# Designing a minibinder against Phyllobacterium DinB

The target was the damage-inducible protein DinB from Phyllobacterium, possibly just one domain of it. The site combined a loop, flanked on one side by a helix, with a pair of strands and the short turn between them.

Target sequence: MKKHFLRLAHYNQWANRQIYNAAGLLDKDDYFADRRAYFKSMHGTLNHLLAVDKLWFGRFTGDLYALPSYDVILHDNFHELQAVRAAFDDHIIAVVEAINEADIVAPFRWIMINGEPYTSTLDRCLTQIFNHQTHHRGQAHTLLSQLTGDAPALDFFFCMNDDFNESIEA

Starting binder, 78 residues: DEILEIMIDQFNLTDEGAELFTRLYERHGGDAALLKALVVAFNKDPALRARVLKRDPKTRRYSFNAEALRELMERLAQ

Folding the sequences together gives this model.
């Protein structure tokens, strides 16, 4: 199971590089405009992705992240947001690498931002966060397609072979 | 109390922190609503959280400012 989640962590890093590089080419008005996406704009969508990743990976490491709401804007400046995203993707890979195989199927408990307690297994929590990334990255991809007519191909298919992880440099 | 146990575990509290937290919680009647309100307060006010709760990055354990925690729990219990 660990190898599967590590591949998803490397996919996340690769896919975020593609989305952020393309988003960085948008003019400011297109990047910030409320396009009626679930989190309004490209900027809102990218901030939401980072915020929820920080929340979950903080739970996994015990470095608990204080998140006031799911629609928070963490970084107003795109280049700052991009740099923090890139550094956090390296952190995600390191966290997954550090997980013991036995712990992946073990019980995992956390408290939601509204104070409600939950219990599941770590593999389900990892599945949740990697699925969440792909879900909202799809929203960002749609915004790029609508704005530019040309969005990068993000299919996980490109990450299925064994040499994918070997081709990714930190 | 399920939420108390999860807070002690998730925060990886120092033994002193867990003991203090449990005593204050019991002093306020062991009300789970108080613990939920504490979590919400910490999430909404990072400056408040930083005054009450401190993490040692080396040990990954959390400790409390005892006076600040006591005052906050008294306020939330009203």
């Amino acid at each position: 199971m660990k190898k599967h989640f590590l591949r998803l962590a490397h996919y996340n890093q690769w896919a975020n590089r593609q989305i952020y590089n393309a988003a960085g080419l948008l003019d400011k008005d297109d990047y910030f405009a409320d396009r009626r996406a679930y989190f309004k704009s490209m900027h809102g969508t990218l901030n939401h992705l980072l915020a929820v990743d920080k929340l979950w990976f903080g739970r996994f490491t015990g470095d608990l992240y204080a998140l006031p709401s799911y629609d928070v804007i963490l970084h107003d400046n795109f280049h700052e947001l991009q740099a923090v995203r890139a550094a956090f993707d390296d952190h995600i890979i390191a966290v997954v690498e550090a997980i013991n195989e036995a712990d992946i199927v073990a019980p995992f408990r956390w408290i939601m931002i509204n104070g409600e307690p939950y219990t599941s297994t770590l593999d389900r929590c990892l599945t949740q966060i990697f699925n969440h990334q792909t879900h909202h990255r799809g929203q960002a991809h749609t915004l790029l397609s609508q704005l530019t007519g040309d969005a990068p191909a993000l299919d996980f298919f490109f990450c299925m072979n064994d040499d994918f992880n070997e081709s990714i440099e930190a | 109390d399920e939420i108390l146990e999860i807070m002690i575990d998730q925060f990886n509290l120092t033994d002193e922190g867990a003991e203090l937290f449990t005593r204050l919680y019991e002093r306020h009647g062991g009300d789970a609503a108080l613990l939920k309100a504490l979590v919400v307060a910490f999430n909404k006010d990072p400056a408040l959280r930083a005054r009450v709760l401190k993490r040692d990055p080396k040990t990954r354990r959390y400790s409390f400012n005892a006076e600040a925690l006591r005052e906050l729990m008294e306020r939330l219990a009203q």

The structures and binding effects below, however reasonable they look, were computed and never measured.

At the start, the binder's helices 1 and 3 lay against the target segment from Arg109 to Pro117, while helix 4 and two strands met the target loop around Asp63 and Leu64. Each step applied one or more swaps to the incumbent, the best design up to that point. Swapped residues always belong to the binder, and the partners they touch belong to the target.

## The target's turn and Arg109

Step 1 was Val40Glu in helix 3, where the valine packed against the target's Asn114. The swap was predicted to be strongly deleterious, and the starting design stayed. The variant had no reliable pose. Pressing a charged carboxylate against the turn may have cost it water without supplying a compensating partner.

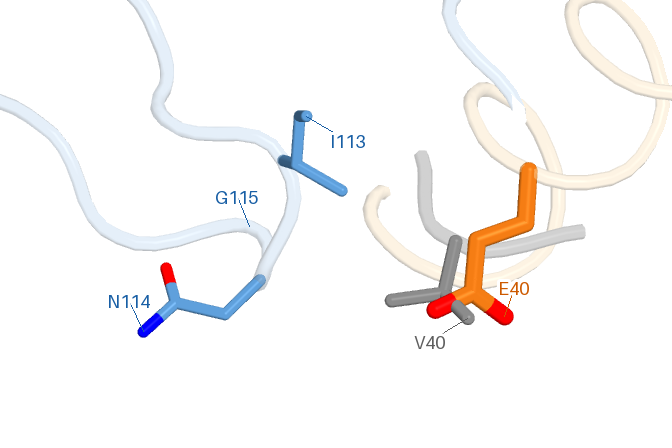
Val40Glu beside the target's Ile113, Asn114 and Gly115, with the old side chain gray, the new one orange and target residues blue. These views use one predicted model apiece and draw its polar contacts as dashes; the text goes by what most predictions agree on, which may be fewer bonds.

Step 2, Asp9Asn, changed a helix 1 residue that only grazed the target's Arg109. Predicted binding was much weaker, and the swap was dropped. No convincing complex emerged. Losing a negative charge near the arginine might have mattered, but so light a contact hardly explained the size of the effect.

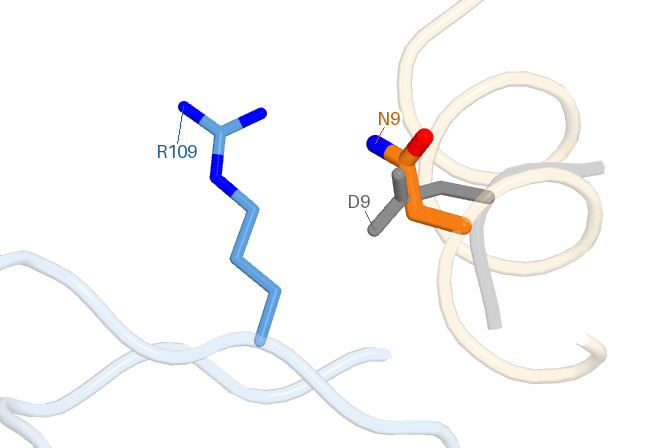
Asp9Asn near the target's Arg109.

## Around the target's Leu64 and Ile113

Step 3 combined Phe11Leu, Arg49Val and Arg60Phe. Phe11 packed on the target's Leu64, Arg49 hydrogen-bonded to that residue's backbone, and Arg60 brushed Thr61. The trio was predicted to bind far worse and was discarded. The binder could no longer be placed with confidence. Leucine offered less surface than phenylalanine and valine had no side-chain donor, but no single swap could be blamed.

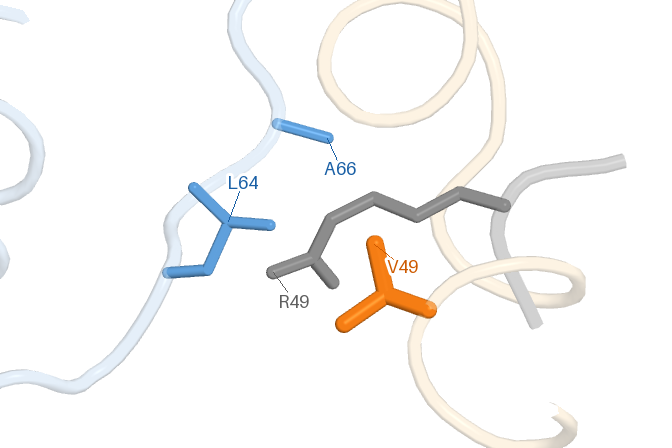
Arg49Val with the target's Leu64 and Ala66.

Step 4 tried Asn43Val in helix 3, where the asparagine hydrogen-bonded to the backbone of the target's Ile113. This was expected to hurt badly, so the incumbent stood. Here too the pose was uncertain. A short, nonpolar side chain may have left the target's backbone without a partner.

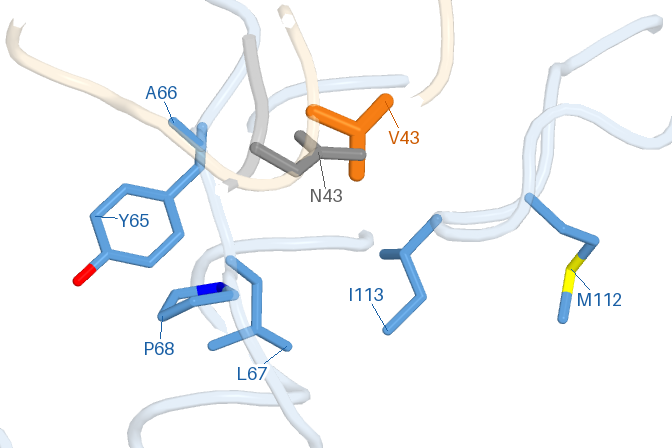
Asn43Val laid onto the earlier design's pose, with the target's Tyr65 to Pro68, Met112 and Ile113.

Step 5, Asn43His, replaced the same asparagine and its bond to Ile113. The modelled interaction got much stronger, and this design became the incumbent. The histidine packed on the target's Ala66, Leu67 and Ile113 and hydrogen-bonded to the Leu67 backbone. Its compact polar ring probably suited the spot because it could bridge the loop and the turn, offering both a flat packing face and a hydrogen bond.

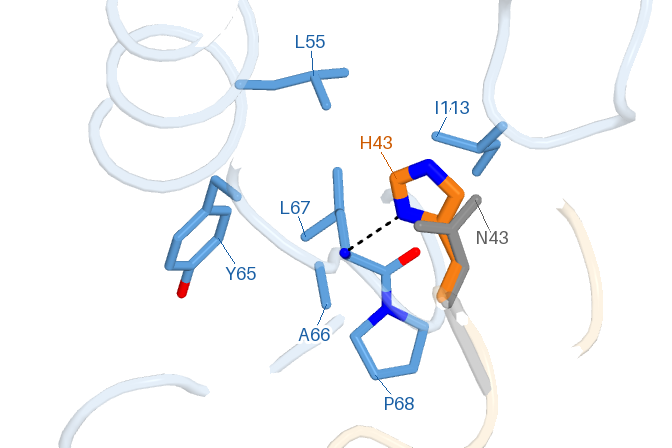
Asn43His among the target's Leu55, Tyr65 to Pro68 and Ile113.

## Helix 1 and helix 4

Step 6 brought together Ile3Leu, Phe21Leu and Arg49Gln. Ile3 packed on the target's Ile111, Phe21 had no consistent target contact, and Arg49 bonded to the Leu64 backbone. The set was predicted to be beneficial, and all three swaps were carried forward.

Leu3 reached Pro117 as well as Ile111, Leu21 stayed off the interface, and Gln49 only skimmed Leu64 and Ala66. Elsewhere in the binder, Gln10 shifted its packing from Leu64 toward Trp110, Pro46 picked up Pro68, and Tyr62 packed on Leu64, while His43 stopped packing on Ala66 and Leu67. Broader hydrophobic coverage may have helped, though the credit could not be divided.

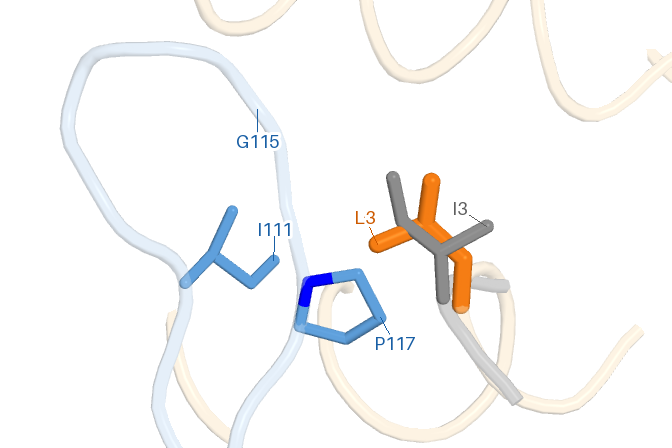
Ile3Leu with the target's Ile111, Gly115 and Pro117.

Step 7 was Met7Val, at a helix 1 position resting on the target's Ile111. It was predicted to be neutral, and methionine was retained. Valine still packed on Ile111, and the binder's Asn12 gained a hydrogen bond to the Gly62 backbone. Either nonpolar side chain apparently covered the isoleucine adequately.

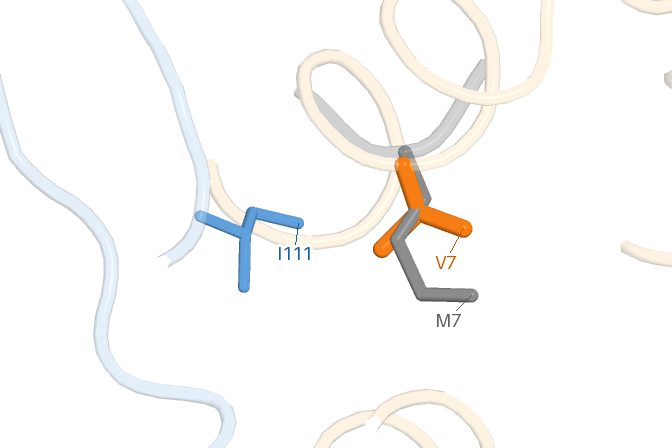
Met7Val against the target's Ile111.

In step 8, Pro46Asn replaced a helix 4 proline that lay against the target's Ala66 and Pro68. Predicted binding was far weaker, so proline stayed. The asparagine barely reached Ala66 and lost Pro68. A polar amide was probably a poor match for this small nonpolar patch, and proline's rigidity may also have shaped the start of the helix.

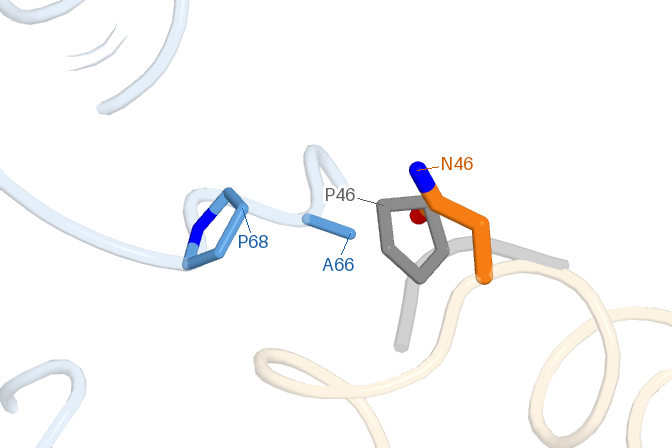
Pro46Asn beside the target's Ala66 and Pro68.

## The binder's strands and helix 3

Step 9 introduced Arg55Trp in strand 1, where the arginine formed a salt bridge with the target's Asp63. The variant was predicted to bind worse and was set aside. Tryptophan made only glancing contact with Asp63, suggesting that a bulky ring was a poor substitute for a flexible polar partner.

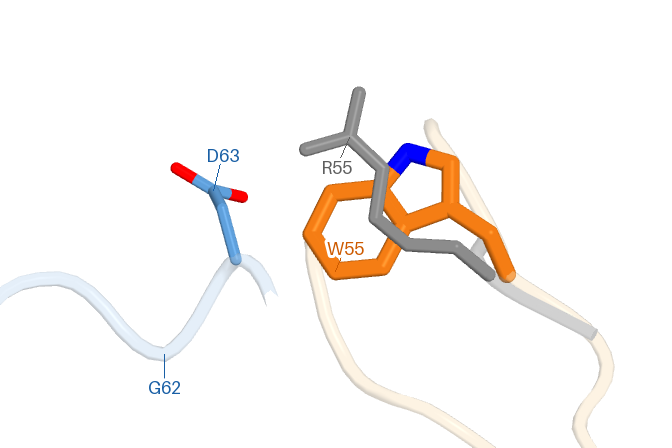
Arg55Trp near the target's Gly62 and Asp63.

Step 10 grouped Val39Ile, His43Trp and Tyr62Phe. Val39 packed on the target's Ile111 and Gly115, His43 touched Ile113 and bonded to the Leu67 backbone, and Tyr62 both packed on Leu64 and bonded to its backbone. The modelled interaction got much weaker, and none was kept.

Ile39 held the same partners. Trp43 spread over Leu55, Leu64, Tyr65 and Ile113, but its hydrogen bond to Leu67 now came from its main chain. Phe62 kept the packing without the hydrogen bond, and the binder's Met7 left Ile111. Crowding or the loss of side-chain hydrogen bonds could have been responsible.

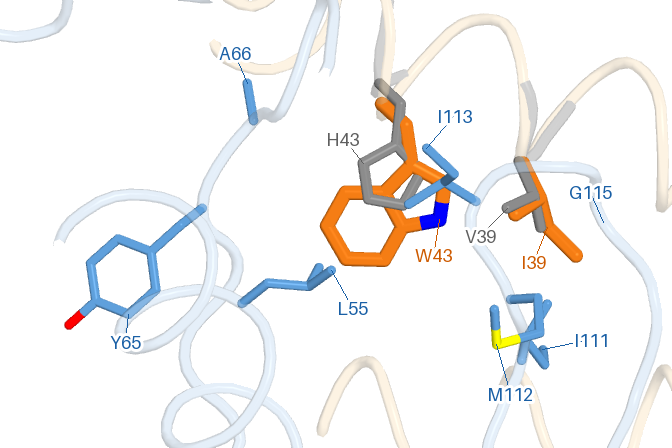
His43Trp and Val39Ile with the target's Leu55, Tyr65, Ala66, Ile111 to Ile113 and Gly115.

Step 11, Arg55Gln, again changed the arginine paired with the target's Asp63. This swap was expected to help, and it joined the incumbent. Glutamine hydrogen-bonded to Asp63. Taken with the tryptophan result, this suggested that the position needed a well-placed donor more than a positive charge, perhaps with less flexibility to surrender than arginine.

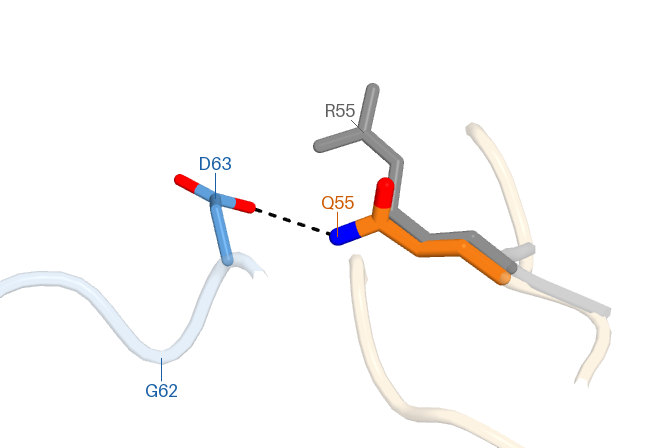
Arg55Gln near the target's Gly62 and Asp63.

## The rim and the target's strand face

Step 12 made Asp9Tyr, Lys44Pro and Gln49Tyr together. All three old residues had marginal contacts, with the target's Arg109, Pro68, and Leu64 and Ala66, respectively. The combination was predicted to be highly deleterious and was rejected. Tyr49 packed on Leu64 and Ala66, while Tyr9 and Pro44 remained peripheral. The contacts did not account for the decline; proline may have distorted helix 3, or the charge at position 9 may have been missed.

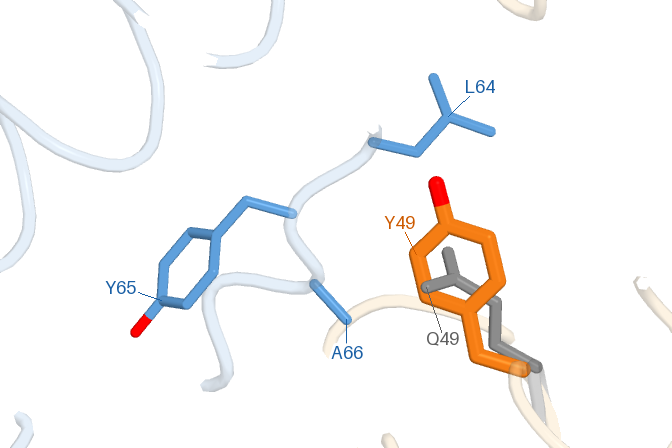
Gln49Tyr with the target's Leu64, Tyr65 and Ala66.

Step 13 was Ile6Tyr, at a residue nestled against the target's Arg109, Trp110 and Ile111. Predicted binding was weaker, leaving isoleucine in place. Tyrosine kept Arg109 and Ile111, reached Pro117 and Tyr118, and hydrogen-bonded to Thr119, but gave up Trp110. The binder's Asn12 and Lys36 also stopped packing on Gly62 and Glu116. The larger ring may have gained its reach by unsettling the surrounding fit.

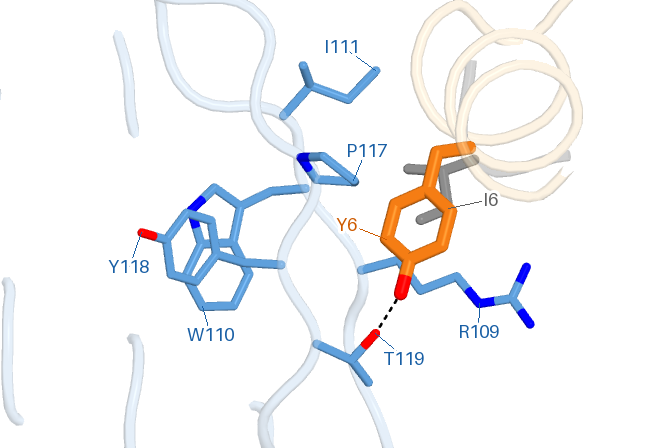
Ile6Tyr with the target's Arg109 to Ile111 and Pro117 to Thr119.

Step 14, Gln49Glu, put a negative charge where glutamine lightly touched the target's Leu64 and Ala66. It was predicted to bind much worse, and glutamine was kept. The glutamate packed and formed a salt bridge with Arg109, in a different part of the site. That implied the binder had been repositioned, so the new ion pair probably came at the expense of the established interface.

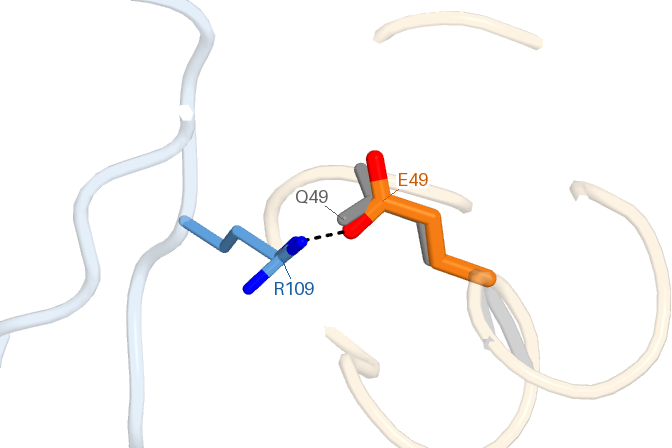
Gln49Glu and the target's Arg109, with the old binder laid onto the new pose.

Step 15 combined Leu3Met, Gln10Thr and His43Tyr. Leu3 covered the target's Ile111 and Pro117, Gln10 packed on Arg109 and Trp110 and bonded to the Arg109 backbone, and His43 linked Leu67 with Ile113. The modelled interaction got weaker, and the incumbent remained.

Met3 kept both partners, but Thr10 only brushed the strand. Tyr43 packed on Leu55, Met112 and Ile113, bonded to the Ile111 backbone, and made a main-chain bond with Leu67. The binder's Ile6 traded Trp110 for Pro117, Glu5 lost its salt bridge to Arg109, and Met7 left Ile111. Helix 1 seemed to have loosened, though the responsible swap was not isolated.

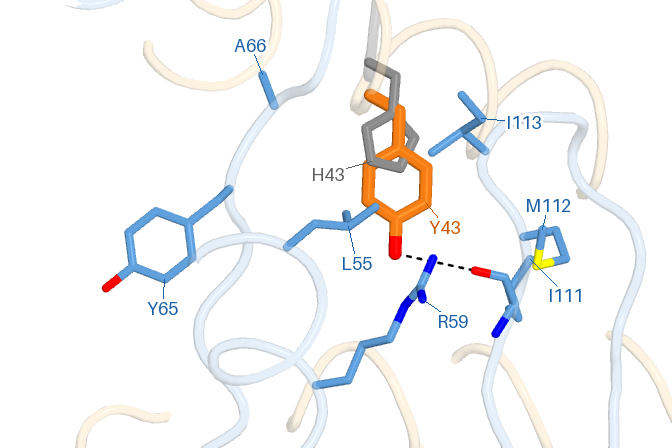
His43Tyr with the target's Leu55, Arg59, Tyr65, Ala66 and Ile111 to Ile113.

Step 16 tried Glu5Ser, replacing the glutamate that was salt-bridged to the target's Arg109. Predicted binding was essentially unchanged, and the swap was not adopted. Serine hydrogen-bonded to Arg109, and the binder's Asn12 gained a bond to the Gly62 backbone. A neutral polar contact apparently served about as well as the ion pair.

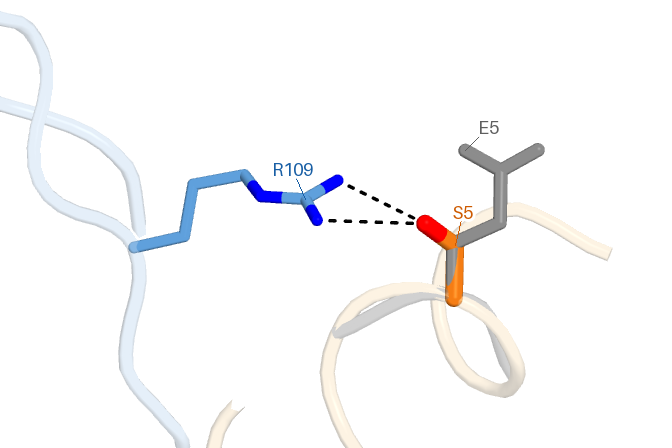
Glu5Ser beside the target's Arg109.

## What the DinB surface favored

The best design overall came from step 11 and carried Ile3Leu, Phe21Leu, Asn43His, Arg49Gln and Arg55Gln. It was predicted to bind far better than the start, with a confidently modelled interface.

Final sequence: DELLEIMIDQFNLTDEGAELLTRLYERHGGDAALLKALVVAFHKDPALQARVLKQDPKTRRYSFNAEALRELMERLAQ

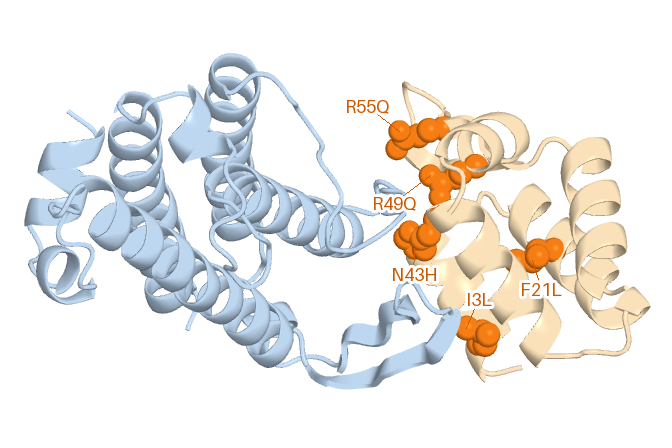
The whole final complex, with the target pale blue, the binder pale orange and side chains that differ from the start as orange spheres.

The predictions favored aliphatic side chains over the target's Ile111 and its neighbors, supplied by the binder's Leu3, Ile6, Met7, Val39 and Val40, with valine also tolerated at position 7. The target's loop was covered by Phe11 and Tyr62 at Leu64 and by Pro46 at Ala66 and Pro68. The clearest single predicted gain came from histidine at 43, a compact polar ring joining the target's Leu67 backbone to Ile113.

Among polar contacts, the predictions preferred glutamine at 55 for the target's Asp63, which also paired with the binder's Arg60. Gln10 and Tyr62 bonded to target backbone, Lys36 paired with Glu116, and position 5 accepted either glutamate or serine opposite Arg109. Asp9 appeared worth keeping despite its faint contact.

The predictions disfavored glutamate at 40 or 49, valine at 43, asparagine at 9 or 46, and bulky aromatics at 6 or 55. Larger rings at 43 or 49 were suspect too, although they were tried only alongside other swaps.